Q: The target is a NUDIX domain-containing protein, with this sequence: MKIRTAARVVLLNAAGEVFLLHARDLHDDSRRWWLTCGGGAEMGETPQQTAARELAEETGLVCEPAELLGPLATRRAVIEFTERTLHQDEVFFGLVSEDEFDLADAVWTEVEKRSIVGGRWWSQDELRRTTATVYPSRLTELMDLVRSGTAPAVPLVLD

The starting design is an 88-residue minibinder: LSPKERERIMMLFTRAIKTLVKNYLRSKGVNTDDVDIDVYPNSDGSFDVNATVGGKIYFFEVDVADPEGLDGDEIPASVFVIRKVEVV

This is the structural model for those sequences.
């Protein structure tokens, strides 16, 4: 079984809300979900480098890989598209930013232009009440870790 | 291998894979002057490759066809092979 490596960023604002992207299946617009910024590792990247690059591409927010808190958690994602299944090992990092950004400043790939329908900040209360599909599980726990500025000694293992 | 040697080898792999993909696209009549290619390594030594050009997205699965060619000072595109292509 082949597995792609990926990195994700739990990005918080000053109010403690998390930024999530709203994504759709390229072949089925009725299949939608919310997820943290991030994506697949390119040749030779560390997980921190992947996370920082994806954050800049998806939001325009620039940070040094060393500024990211983590690793916070790992997750083996099984992403079922209409025509195929992708297995992806994800590593999660955290960042608190008071900088505002506009998604119009993002430099999305053509894949992202077709698959990302938007993005917004979510409060923990909204996350607890939502019936929407949100990845990863236990996101509010990760948000708490990021707010505290403390990475766990052993990264959480998420579903 | 040292970190610098690994980085050089990764750059050689990336260049060869991009050449393979560009050659494939050209053989289909696609102008590759402005193509954007991203290469993602997999755990089994294969590669996922996304190429965007002309408003289309090409998804490639690329394998090593000639493992002995990986040990050379130059890595030609023929070291790799395209196993699958999907267009969106």
């Amino acid at each position: 079984m082949k597995i792609r490596t990926a990195a994700r960023v739990v990005l918080l604002n000053a109010a403690g809300e998390v930024f999530l992207l709203h994504a759709r299946d390229l072949h089925d617009d009725s299949r939608r979900w919310w997820l943290t910024c991030g994506g697949g590792a390119e040749m030779g990247e560390t997980p921190q480098q992947t996370a920082a690059r994806e954050l800049a591409e998806e939001t325009g927010l620039v940070c040094e890989p060393a500024e990211l808190l983590g690793p916070l958690a790992t997750r083996r994602a099984v992403i079922e598209f209409t025509e195929r299944t992708l297995h992806q090992d994800e590593v999660f990092f955290g960042l608190v930013s008071e900088d505002e950004f506009d998604l119009a400043d993002a430099v999305w790939t053509e894949v992202e232009k077709r698959s990302i329908v938007g993005g917004r900040w979510w409060s923990q209360d909204e996350l607890r009440r939502t019936t929407a599909t949100v990845y990863p599980s236990r996101l509010t726990e990760l948000m708490d870790l990021v707010r505290s500025g403390t990475a766990p000694a052993v990264p959480l293992v998420l579903d | 291998l040292s970190p610098k040697e690994r980085e050089r080898i990764m750059m050689l792999f990336t260049r060869a894979i991009k050449t393979l993909v560009k050659n494939y696209l050209r053989s289909k009549g696609v102008n590759t002057d402005d193509v954007d290619i991203d290469v993602y390594p997999n755990s089994d030594g294969s590669f996922d490759v996304n190429a965007t050009v002309g408003g289309k997205i090409y998804f490639f699965e690329v394998d090593v066809a000639d493992p002995e060619g990986l040990d050379g000072d130059e890595i030609p595109a023929s070291v790799f092979v395209i196993r699958k292509v999907e267009v969106v």

A: All structures and outcomes here are computed, and none has been confirmed by experiment.

Q: What does E to R at position 86 do? Binder E86, on strand 4, sits near another negative residue, target E83.

A: The variant is predicted to bind far worse, so the starting design remains the baseline. It cannot be placed reliably on the target, which leaves no contacts to explain the drop.

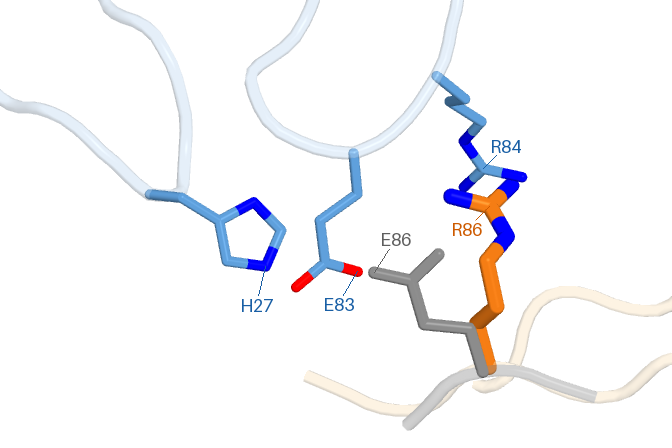
E to R at position 86, laid onto the earlier design's pose, with the old side chain gray, the new one orange, and target H27, E83 and R84 blue. In every panel, a dashed line is a polar contact in that particular model; only those that persist from model to model count as bonds in the text.

Q: What about N to Y at position 42? This strand 1 asparagine rests against target K2.

A: Predicted binding is improved, and this becomes the baseline. The tyrosine lies across target K2, I3 and R4. Its broad ring probably buries enough surface to outweigh the loss of target K2's contact with binder D44 and salt bridge with binder D48. Binder E86 also moves away from target E83.

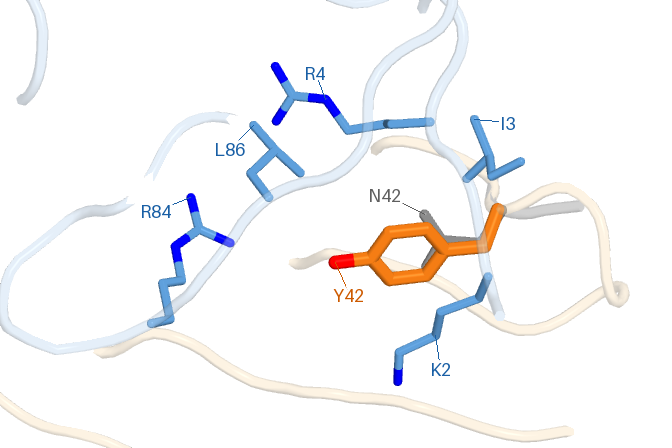
N to Y at position 42, with target K2, I3, R4, R84 and L86.

Q: Suppose D to T at position 44 comes with K to D at position 56. Binder D44, in a loop, only grazes target K2, and binder K56, on strand 3, only grazes target R114.

A: The calculation strongly disfavors the pair, and neither replacement is kept. No trustworthy arrangement of the complex emerges, so the cause is unclear and neither can be blamed alone.

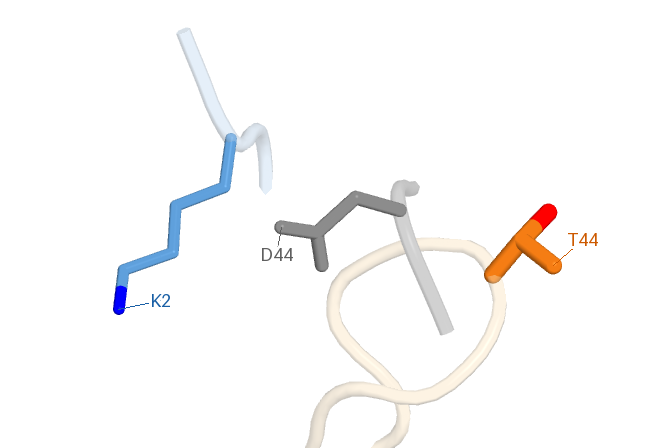
D to T at position 44, laid onto the earlier design's pose, with target K2.

Q: On strand 1, binder Y40 lies against target R4, G40 and E42. How does Y to F at position 40 fare?

A: Predicted binding is essentially unchanged, and the baseline keeps tyrosine. Phenylalanine touches the same residues, which suggests that the ring does the work and the hydroxyl adds little.

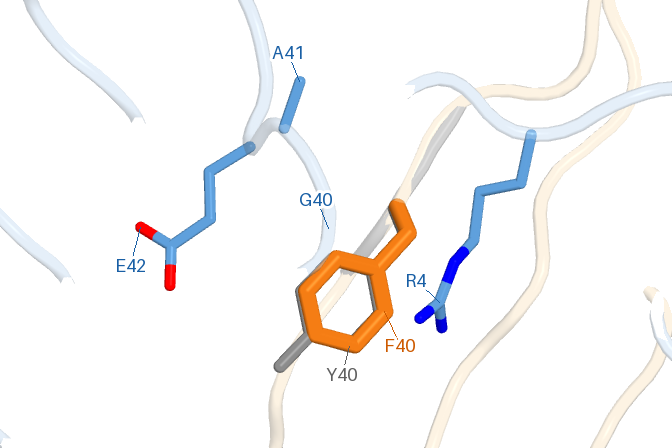
Y to F at position 40, with target R4, G40, A41 and E42.

Q: And D to E at position 38? This strand 1 aspartate is close to the like charge of target E42.

A: The calculation has no real preference, so the baseline stands. The glutamate rests on target T109, away from target E42, while binder M10 loses contact with target G44. The longer side chain apparently relocates the negative charge without finding it a partner.

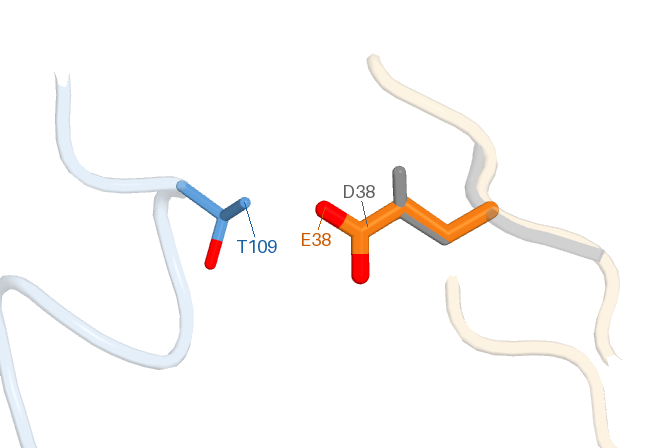
D to E at position 38, with target T109.

Q: What if that same aspartate beside target E42 undergoes D to R at position 38?

A: This variant is predicted to bind much more tightly and becomes the baseline. The arginine lies against target E42 and forms salt bridges with target E42 and E57, although it also approaches the positive target R53. Next door, binder V39 gains a backbone-to-backbone hydrogen bond with target M43, and some packing contacts come and go elsewhere. Turning repulsion into attraction likely drives the gain and may help settle strand 1 against the target loop.

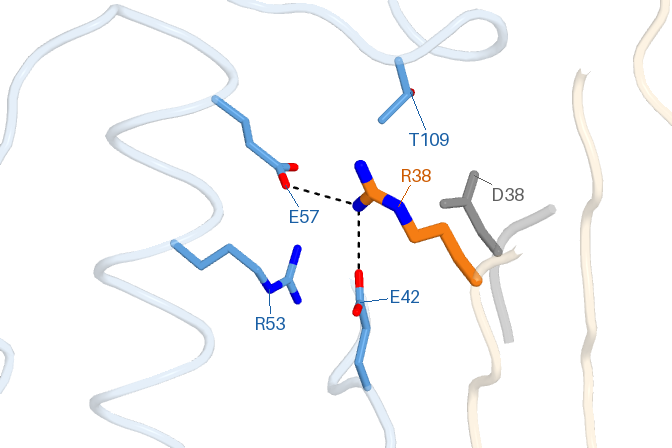
D to R at position 38, with target E42, R53, E57 and T109.

Q: Binder T52, on strand 2, touches target E110. What comes of T to S at position 52?

A: It is predicted to bind about as well, and threonine stays. Serine still meets target E110, so the methyl group seems to matter little.

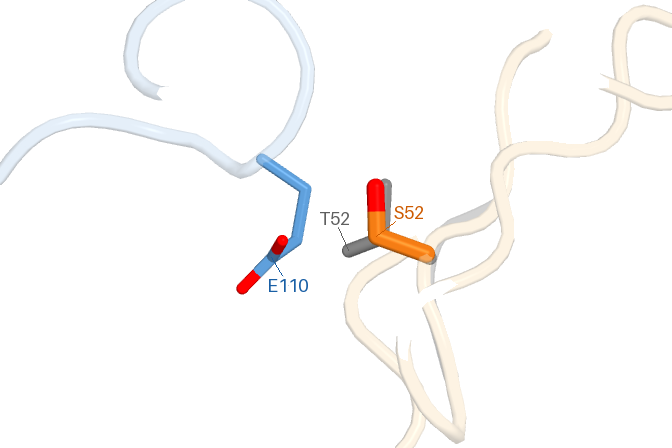
T to S at position 52, with target E110.

Q: How about M to W at position 10, in helix 1? The methionine sits against target M43 and G44.

A: Predicted binding is reduced, and the replacement is dropped. Tryptophan reaches the same residues, but binder F13 and V39 no longer pack against target M43. The bulky, rigid ring probably disrupts the hydrophobic cluster around that side chain.

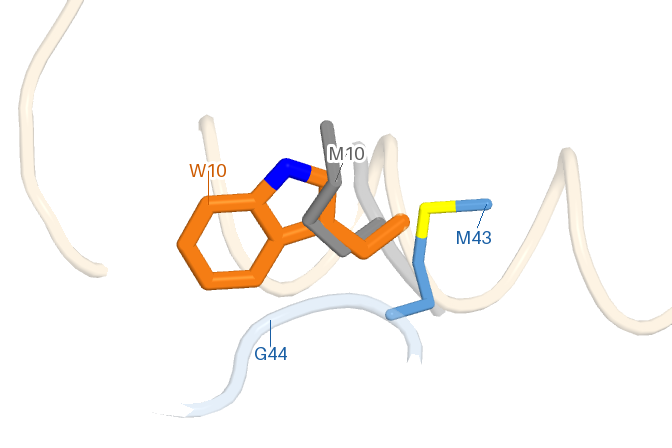
M to W at position 10, with target M43 and G44.

Q: What happens with K to Y at position 56, where the lysine just brushes target R114?

A: The variant is neither favored nor disfavored by the calculation, and lysine remains. Tyrosine hardly reaches target R114 either, as might be expected at the edge of the interface.

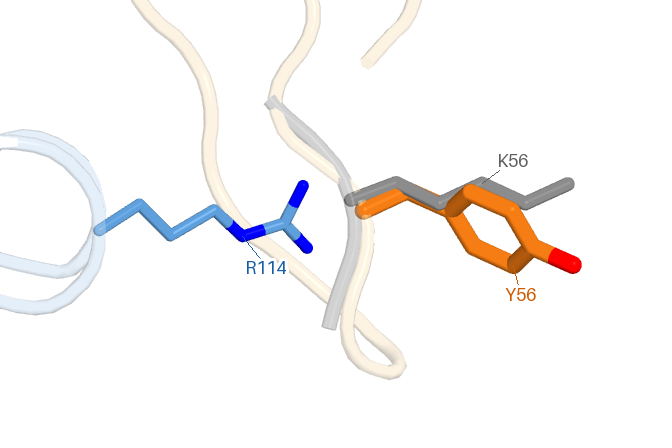
K to Y at position 56, with target R114.

Q: Binder R38 has salt bridges to target E42 and E57. What does R to H at position 38 do?

A: The variant is predicted to bind more weakly, so arginine stays. Histidine makes a hydrogen bond to target E42, but the salt bridges are gone. Being shorter and mostly uncharged at neutral pH, it is probably a poorer match for this acidic patch.

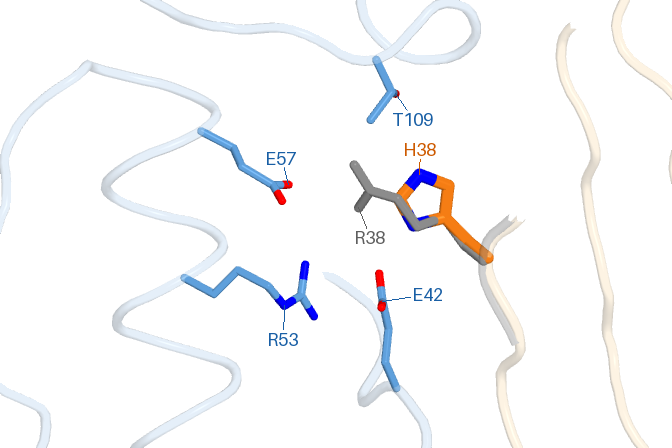
R to H at position 38, with target E42, R53, E57 and T109.

Q: And V to H at position 39? This strand 1 valine packs against target M43 and shares a backbone hydrogen bond with it.

A: The calculation disfavors it, and the baseline keeps valine. Histidine still touches target M43, but without the backbone bond. Among other shifts, binder E61 loses its salt bridge to target K2. The larger, more polar side chain may nudge the strand out of position.

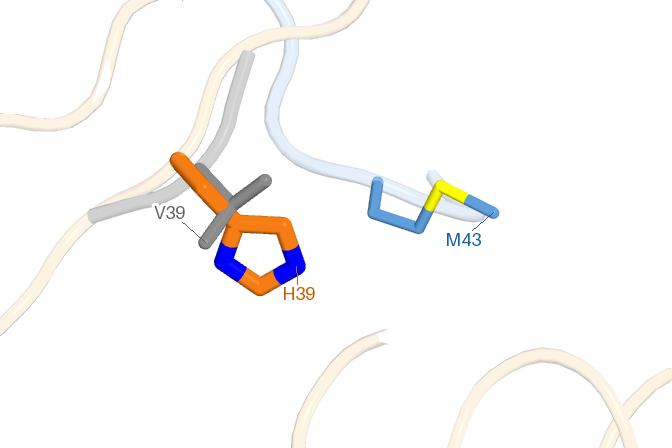
V to H at position 39, with target M43.

Q: How does E to R at position 86 fare on the present baseline, where the glutamate is again near target E83?

A: Predicted binding is about the same, so the replacement is not kept. Arginine rests against target E83 without forming a salt bridge. Binder Y42 gains contact with target L86, while binder Y40 loses target A41 and binder D48 loses its salt bridge to target R4. These shifts may cancel out. The contrast with the starting design suggests that a replacement's effect depends on the rest of the interface.

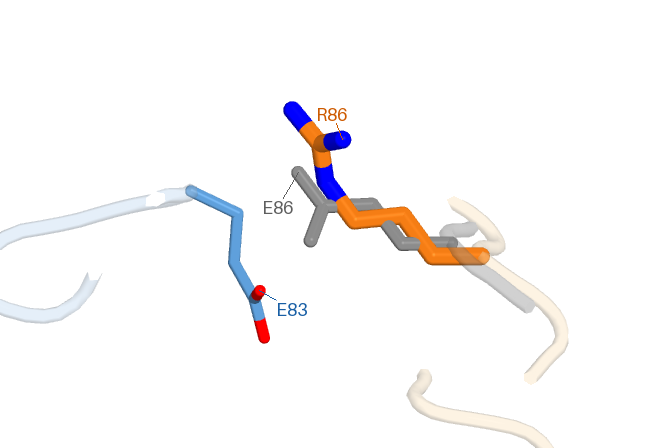
E to R at position 86, with target E83.

Q: Consider R to N at position 38 with S to M at position 43. The arginine pairs with target E42 and E57. The loop serine touches target I3 and hydrogen-bonds to its backbone through both main chain and side chain.

A: Together they are predicted to bind worse, and the baseline holds. The asparagine meets target T109 and makes no salt bridges, and binder V39 loses its hold on target M43. The new methionine touches target I3 and T5 and keeps the main-chain bond, but not the side-chain one. The lost polar contacts probably outweigh new ones between binder D36 and target E110, though the replacements' effects cannot be separated.

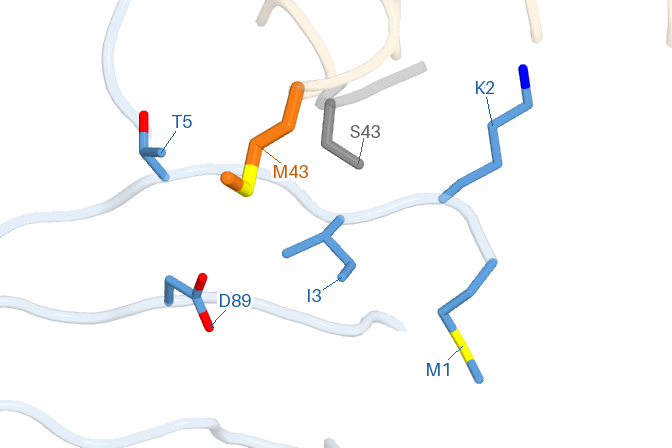
S to M at position 43, with target M1, K2, I3, T5 and D89.

Q: What about Y to F at position 40 with S to N at position 43? The tyrosine now covers target R4, G40, A41 and E42, and the serine is bonded to the backbone of target I3.

A: This pair is predicted to bind better, and both replacements enter the baseline. Phenylalanine keeps the ring's contacts except target A41, asparagine preserves the hydrogen bonds to target I3, and binder Y42 reaches target L86. Phenylalanine alone was neutral on an earlier baseline, which points toward the asparagine or the combination, but such similar contacts do not clearly explain the gain.

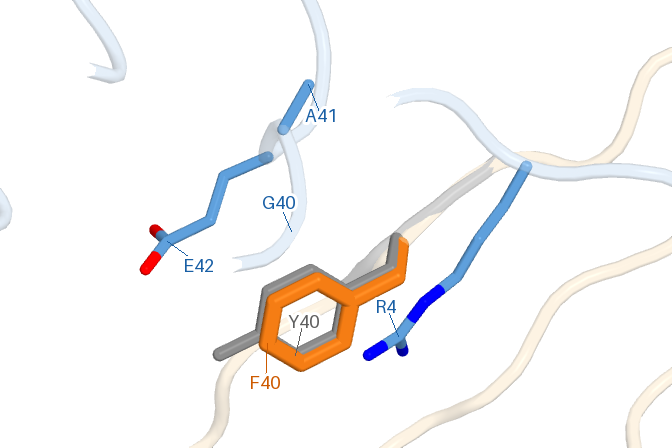
Y to F at position 40, with target R4, G40, A41 and E42.

Q: And F to V at position 59 with V to K at position 88? The strand 3 phenylalanine sits against target L26 and V111, and the strand 4 valine's backbone hydrogen-bonds to target R114.

A: Predicted binding is reduced, and neither is carried forward. Binder V59 leaves those hydrophobic partners and only skims target R84, while binder K88 keeps the backbone bond and touches target T82. Salt bridges from binder D48 to target R4 and binder E61 to target K2 also disappear. Losing the aromatic ring is a plausible cause, but no variant isolates it.

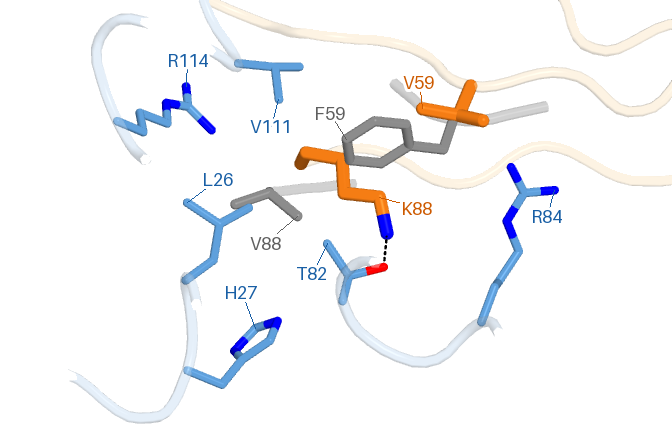
V to K at position 88 and F to V at position 59, with target L26, H27, T82, R84, V111 and R114.

Q: Which design ranks best overall?

A: It combines D to R at position 38, Y to F at position 40, N to Y at position 42 and S to N at position 43. It is predicted to bind far better than the start, with a confidently modelled interface.

Its sequence is: LSPKERERIMMLFTRAIKTLVKNYLRSKGVNTDDVDIRVFPYNDGSFDVNATVGGKIYFFEVDVADPEGLDGDEIPASVFVIRKVEVV

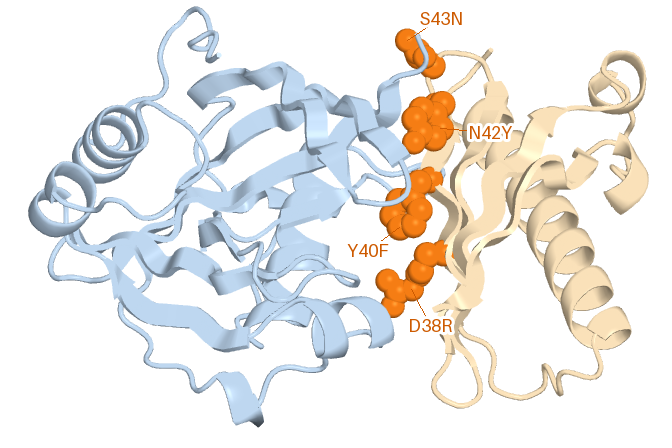
The whole final complex, with the target pale blue, the binder pale orange and the side chains that differ from the start as orange spheres.

Q: What does this target want from a binder?

A: The predictions favor an interface built around binder strand 1 and the following loop. Position 38 prefers a long, positive arginine that reaches target E42 and E57. Compact valine suits position 39, joining binder F13 and F47 around target M43. Either phenylalanine or tyrosine serves at position 40, while tyrosine at position 42 covers target K2, I3 and R4. Position 43 appears to suit a small polar side chain that bonds to the backbone of target I3.

The calculation disfavors an acidic residue or histidine at position 38, histidine at position 39 and tryptophan at position 10. Paired replacements suggest, less firmly, keeping a large hydrophobic residue at position 59 against target L26 and V111, and avoiding threonine at position 44 together with aspartate at position 56.